# Side-chain recognition between a minibinder and an LprI-like protein

Target sequence: MKKLFLASVLLAFSGVATAGTGLNCTDEDVLSDPNNLDICEAQVNSGLNGAYKQLQDLHKDDKAKIAALKKMQLGWIQMRDAQCDFESRNSAGGGGVAQTAMRCIIRMTMQRDEELQNL

Starting binder sequence: SNGSYKFLTEEEVKLGVKFLISIGNDPGKPQTPEEVEEAKKELESMSKTQLRAVLALANVEEANQ

Predicted complex (target, then binder):
């Protein structure tokens, strides 16, 4: 009697973590895939928000420092996007302009996260 | 009337407006219609990447209330 090996089955891939997938957003191969750019933008924004929250918690009783922190970060967001627009204009012919700007945004956001952690 | 921020929900717009007004004002001061309109125009001028970053800051501020 010949038994079929049951394909046991399949696997439910409930292994997808609801906490999201961490990418190495400094890795050029990761950044070369346009699908990863949106993921990296969200990931680096989340990291910067953690640093921002730590500063808010540290200075929560000092309304003037909290106001300065908000102004500082709003101004930095505007500067980041202007700088990345400037840098993206080094792309020849425009086909990669938006992706070049997004990679610049990801890079500067990780740098800012580190800067805020050292304030 | 044609806001570039139409991809935001009404709640996200309200949150961004609240955050932008809080920068320029005493937190206890009531918002005026002029301040609300100015903040909406500022949000309207932002790119999608700017809006996502601003809303992230605004969410941190709201959670700390």
């Amino acid at each position: 009697m010949k038994k079929l090996f049951l394909a046991s089955v399949l696997l439910a891939f409930s292994g997808v973590a609801t906490a999201g997938t961490g990418l190495n957003c400094t890795d050029e191969d990761v950044l070369s895939d346009p699908n990863n750019l949106d993921i990296c933008e969200a990931q680096v924004n989340s990291g910067l928000n953690g640093a921002y929250k730590q500063l808010q918690d540290l200075h929560k009783d000092d309304k003037a420092k909290i106001a300065a922190l908000k102004k500082m970060q709003l101004g930095w967001i505007q500067m980041r996007d202007a700088q990345c627009d400037f840098e993206s204009r080094n792309s020849a012919g425009g086909g990669g302009v938006a992706q070049t700007a997004m990679r610049c945004i990801i890079r500067m956001t990780m740098q800012r996260d580190e800067e805020l952690q050292n304030l | 009337s044609n806001g570039s921020y139409k991809f935001l929900t009404e709640e996200e717009v309200k949150l961004g407006v609240k955050f932008l007004i809080s920068i320029g004002n005493d937190p206890g001061k009531p918002q005026t219609p002029e301040e609300v309109e100015e903040a909406k125009k500022e949000l309207e001028s932002m790119s999608k990447t700017q809006l996502r970053a601003v809303l992230a800051l605004a969410n941190v501020e709201e959670a700390n209330q």

The target was a lysozyme inhibitor LprI-like N-terminal domain-containing protein from Thiotrichaceae. Its helical site combined a largely nonpolar patch (Y52, L74, I77) with charged residues such as E41, K70, R80 and D81. The 65-residue binder met this surface mainly through helices 1 and 3. All structures and changes in binding were computed, and none was checked by experiment.

## Round 1: L20F+E42K

Binder L20, in helix 1, rested on target L74, while E42, in helix 2, grazed target L74 and Q78. The pair was predicted to be harmless but brought no gain, and was not kept. F20 still lay against L74, and K42 found no lasting partner.

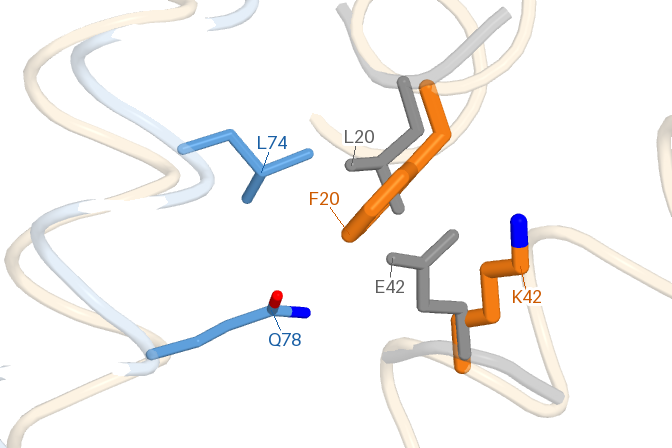
L20F+E42K near target L74 and Q78, with old side chains gray, new ones orange and target residues blue. Dashes in these pictures mark polar contacts in a single prediction; the discussion ignores those that don't recur across predictions.

## Round 2: V60S

In helix 3, V60 lay against target N49, Y52 and K53. Serine scored level with the parent sequence, which was retained. S60 touched target Y52 and hydrogen-bonded to Q56, and binder E61 gained a bond to Y52, perhaps offsetting the lost packing.

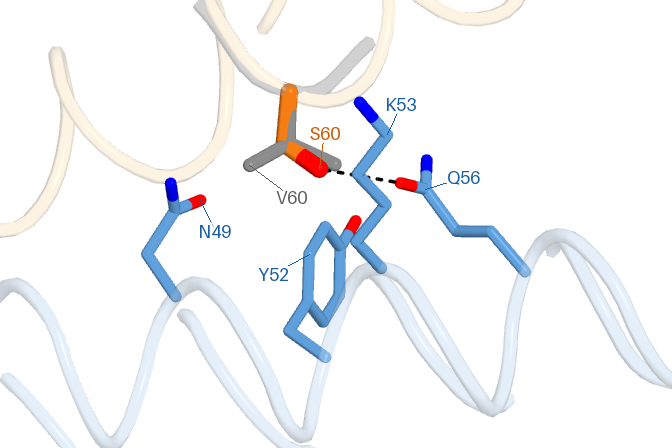
V60S with target N49, Y52, K53 and Q56.

## Round 3: I23V

I23, in helix 1, contacted target K70, K71 and L74. With valine the modelled interface improved, and the mutation was carried forward. V23 kept K71 and L74, while binder V54 now reached target I77. The shorter side chain may have let the helices settle differently.

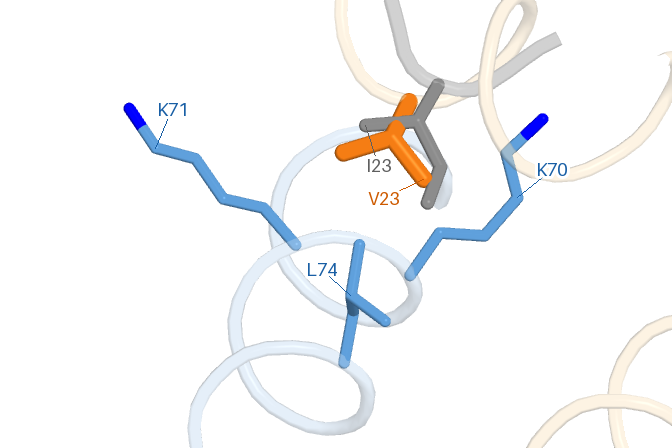
I23V with target K70, K71 and L74.

## Round 4: E42R+A53E+V54I+L57F

Binder E42 hydrogen-bonded to target Q78. A53, V54 and L57, in helix 3, clustered on target I77, with L57 also meeting target Y52 and Q73. The combination was computed to be unfavorable and was dropped. No reliable pose emerged; crowding around I77 was plausible, but no single mutation could be blamed.

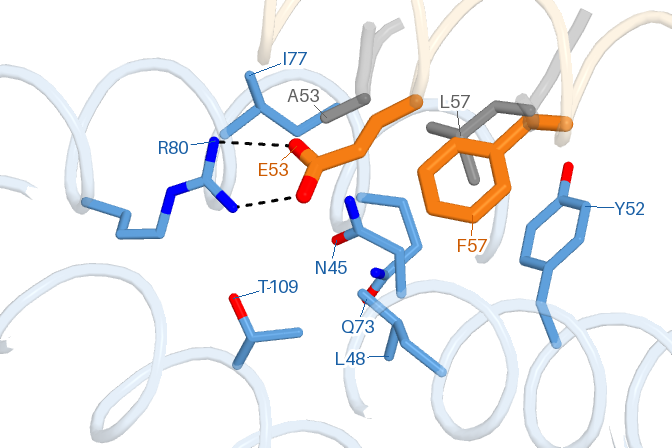
L57F and A53E with target Y52, Q73, I77 and R80.

## Round 5: A53V

The methyl group of binder A53 sat against target I77. Valine scored below the parent sequence and was discarded. The complex could not be modelled with confidence. Valine branches close to the backbone, which may have suited neither the helix nor the space beside I77.

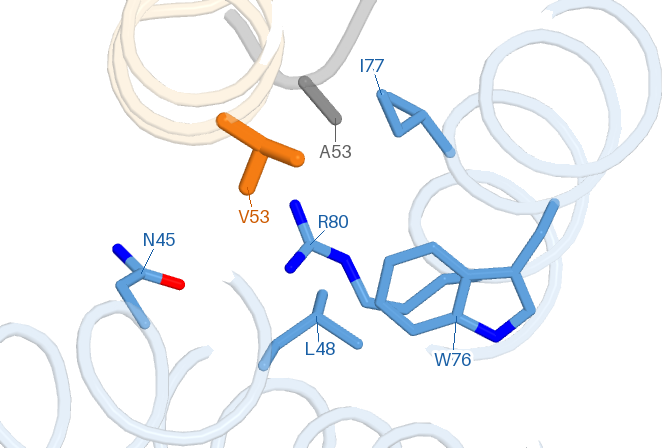
A53V with target N45, L48, W76, I77 and R80.

## Round 6: Q50E

Q50, early in helix 3, leaned on target I77 and D81. Predicted affinity was higher with glutamate, which entered the parent sequence. E50 kept both contacts and made a backbone hydrogen bond to D81. It also brought two negative charges close together, so the contacts explained the gain only in part.

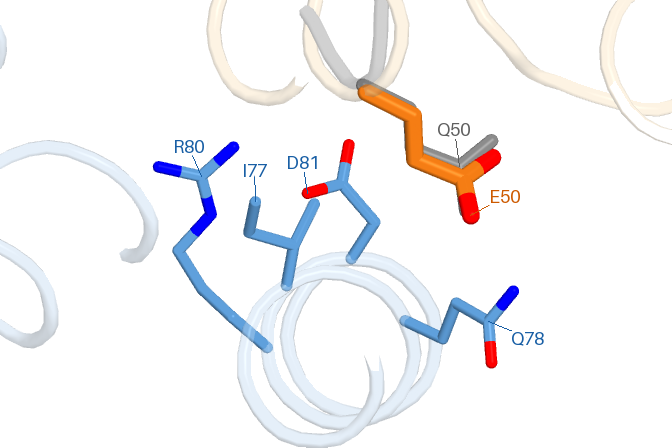
Q50E with target I77, Q78, R80 and D81.

## Round 7: D26K+P27I+M46Q+L57E

Binder loop residues D26 and P27 had no stable target contacts, M46 brushed target L74 and Q78, and L57 covered target Y52, Q73 and I77. The set was predicted to be very harmful and was rejected. Its pose was uncertain. Burying a carboxylate in place of leucine was a likely cost, though not tested alone.

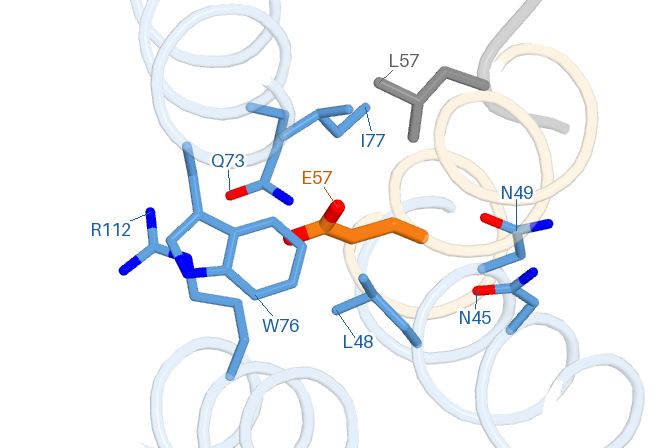
L57E, superimposed on the earlier design's pose, near target L48, Q73, W76 and I77.

## Round 8: M46L

Loop residue M46 made only glancing contact with target L74 and Q78. The modelled interface deteriorated with leucine, so methionine stayed. L46 had no persistent partner, and binder N64 lost its hydrogen bond to target K53. The local contacts offered no clear explanation.

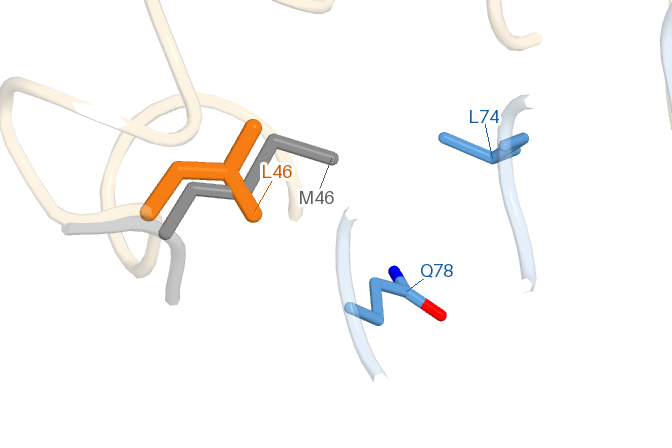
M46L with target L74 and Q78.

## Round 9: P27W+E50K

Binder P27 had no regular target partner, whereas E50 engaged target I77 and D81. The variant scored far below the parent sequence and was abandoned. It could not be placed reliably. Lysine may have been repelled by target R80, or losing proline may have disturbed the binder's loop.

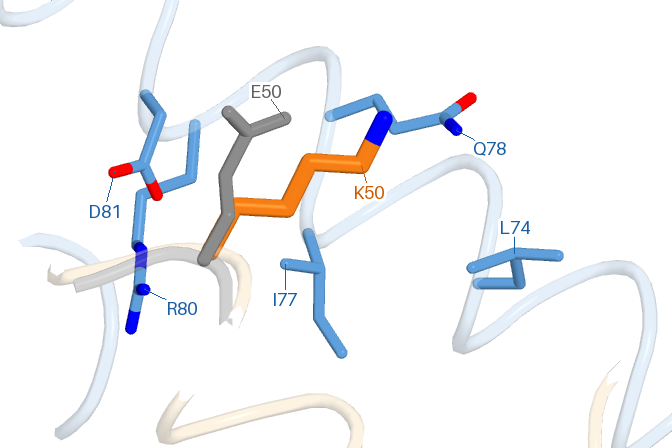
E50K, superimposed on the earlier design's pose, near target I77, R80 and D81.

## Round 10: N64Y

N64, at the end of helix 3, hydrogen-bonded to target K53 and Q56. Predicted affinity was essentially unchanged, and tyrosine was not adopted. Y64 lay across target K53, Q56 and D57, bonding to D57 and the K53 backbone. At this probably exposed edge, the new contacts may merely have replaced the old.

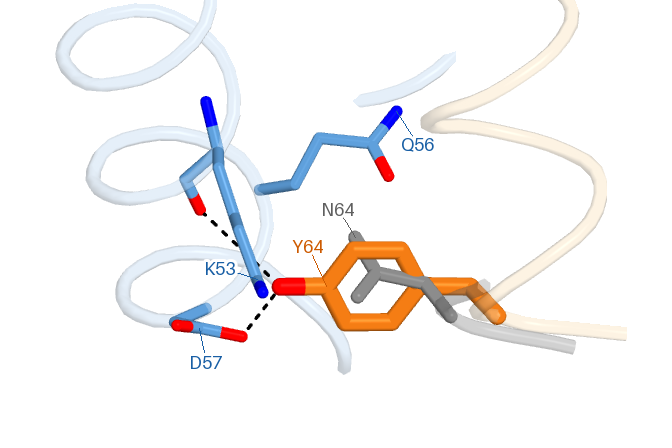
N64Y with target K53, Q56 and D57.

## Round 11: T49H+A56L

In helix 3, T49 touched target I105, hydrogen-bonded to D81 and made a backbone bond to R80. Binder A56 scarcely reached target N49. The modelled interface improved greatly, and both mutations were kept.

H49 retained the R80 bond, hydrogen-bonded to target E41 and nestled against E41, M102 and I105. L56 covered target N45 and N49, with a backbone bond to N49. The pose shifted, costing binder E50, E61 and N64 hydrogen bonds. Both larger side chains seemed to fill unused space, but their contributions were not separated.

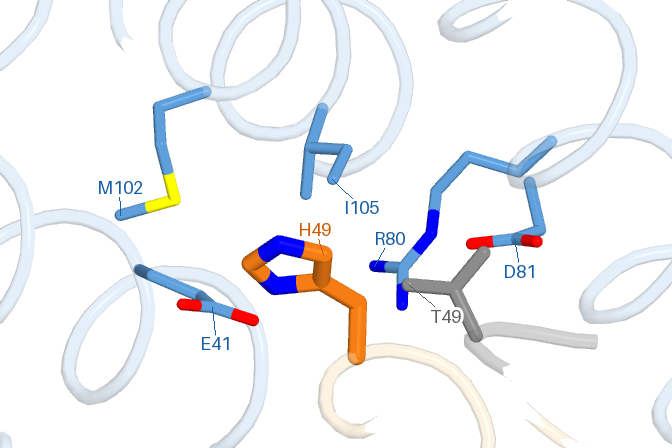
T49H with target E41, R80, D81, M102 and I105.

## Round 12: S22D+L56A+L57I+N64S

Binder S22 hydrogen-bonded to target K70, L56 covered target N45 and N49, L57 met target Y52, Q73 and I77, and N64 skimmed target Q56 and D57. Predicted affinity was much lower, and the parent sequence stood. D22 and A56 hardly reached their partners, whereas I57 kept its contacts and S64 bonded to Q56. The losses at binder positions 22 and 56 were plausible, unproven causes.

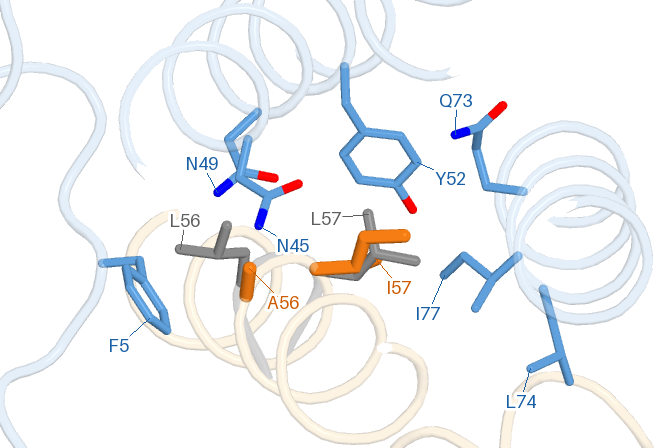
L57I and L56A with target N45, N49, Y52, Q73 and I77.

## Round 13: E12P

E12, in helix 1, lightly touched target A7. Proline was computed to be unfavorable and was left out. P12 had no lasting target contact, although binder V60 gained one with target Q56. Lacking an amide hydrogen, proline may have destabilized the helix.

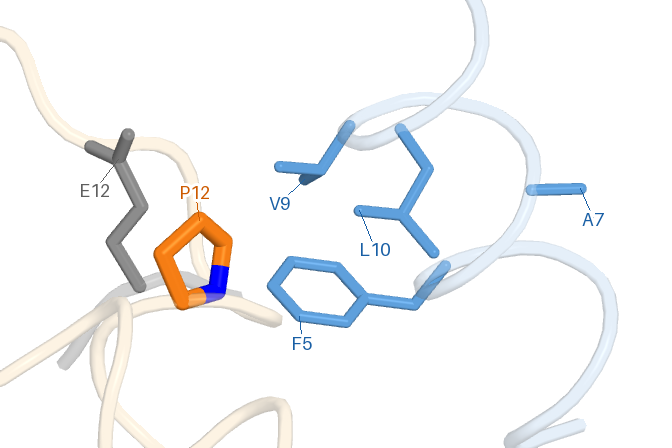
E12P with target F5, A7, V9 and L10.

## Round 14: K48M+L51F+L56G+E62D

Of these helix 3 residues, only L56 consistently engaged the target, at N45 and N49. The variant scored below the parent sequence and was set aside. G56 only grazed N49, and the pose shifted, giving binder V60 and E61 new contacts. Glycine may have cost both packing and helix stability, though the other mutations could have contributed.

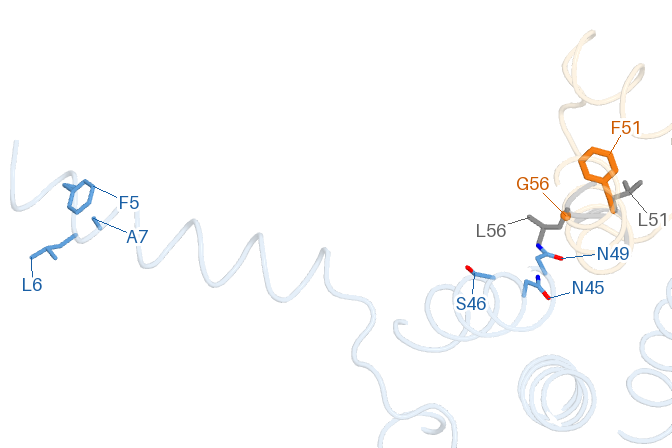
L56G and L51F with target F5, L6, N45 and N49.

## Round 15: E38K+N59E

E38, in helix 2, had no stable target partner, and N59, in helix 3, brushed target L4. The pair was computed to be neutral and was not retained. Neither new residue held a target contact, which probably explained the tolerance for altered charge.

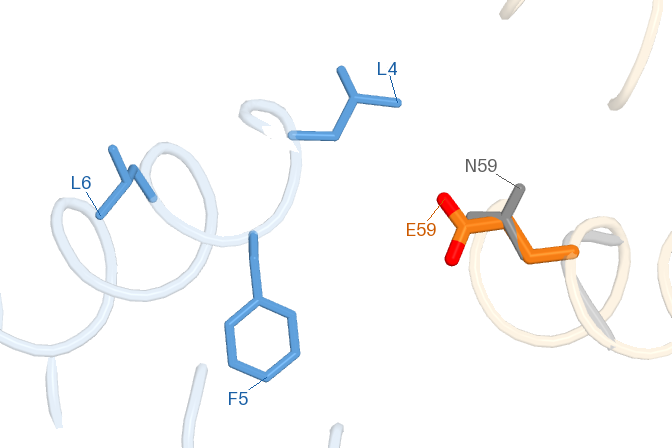
N59E with target L4, F5 and L6.

## Round 16: S4A+E42M+A53N+E61D

Binder S4 had no lasting contact, E42 hydrogen-bonded to target Q78, A53 touched target I77, and E61 formed a salt bridge with target K70. The set was predicted to be helpful and joined the parent sequence.

N53 kept I77 and added hydrogen bonds to target N45 and R80. D61 preserved the salt bridge and bonded to target Y52 and Q56. A4 remained free, M42 only skimmed Q78, and a shift in pose removed the packing of binder H49 on target E41 and binder V54 on I77. The new polar bonds may have outweighed these losses, but no mutation was isolated.

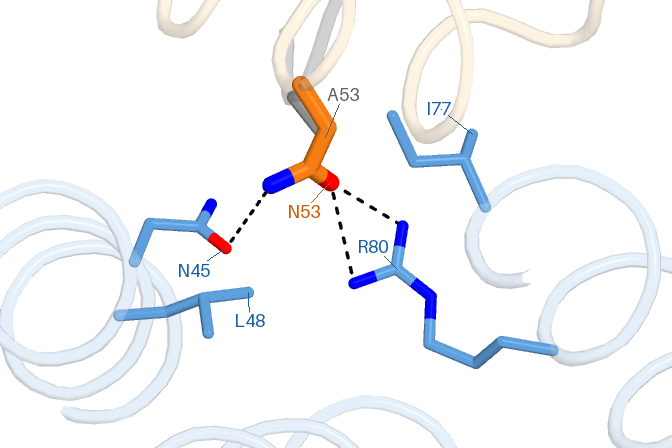
A53N with target N45, L48, I77 and R80.

## Round 17: T9I+E11D+L15I+D61A

Binder T9, E11 and L15 lacked persistent target contacts, while D61 linked target Y52, Q56 and K70. The modelled interface deteriorated, and the mutations were dropped. None of the new residues engaged the target steadily, making loss of the D61 network the likeliest cause.

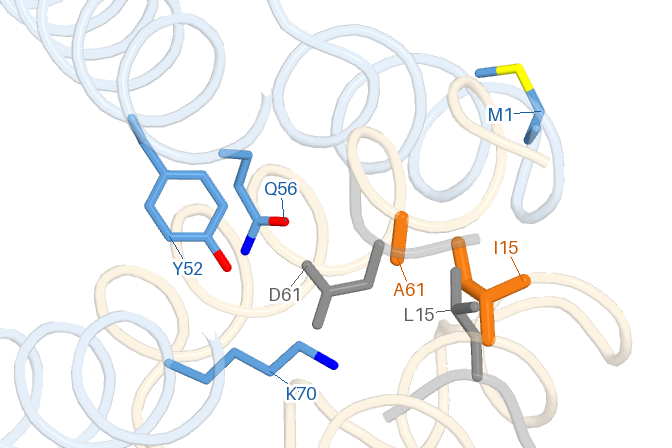
D61A and L15I with target M1, Y52, Q56 and K70.

## The resulting design

The best design came from round 16 and carried S4A+I23V+E42M+T49H+Q50E+A53N+A56L+E61D. It scored far above the starting binder, with a confidently predicted interface.

Final binder sequence: SNGAYKFLTEEEVKLGVKFLISVGNDPGKPQTPEEVEEAKKMLESMSKHELRNVLLLANVDEANQ

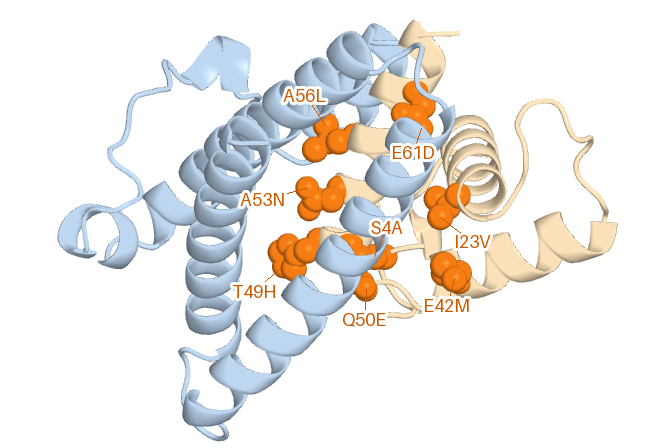
The final complex, with the target pale blue, the binder pale orange and side chains that differ from the start as orange spheres.

## What the predictions favored

Binder helix 3 carried most of the interface. The predictions favored leucine at 57 over target Y52 and I77, and the pairing of histidine at 49, beside target E41, M102 and I105, with leucine at 56, against target N45. Glutamate was preferred to glutamine at 50, despite nearby target D81. Short polar side chains, favored as part of a group, completed this face: N53 reached target N45 and R80, and D61 joined target Y52, Q56 and K70.

On helix 1, valine was preferred to isoleucine at 23, beside binder L20 on target L74 and binder S22 on target K70. Binder F19, S47 and R52 contacted target K70, D81 and E41, respectively, but were never varied.

The predictions disfavored valine at binder position 53, leucine at 46 and proline at 12. Less directly, combined mutations argued against shrinking L56, placing a charge at 57 or lysine at 50, and removing the carboxylate at 61.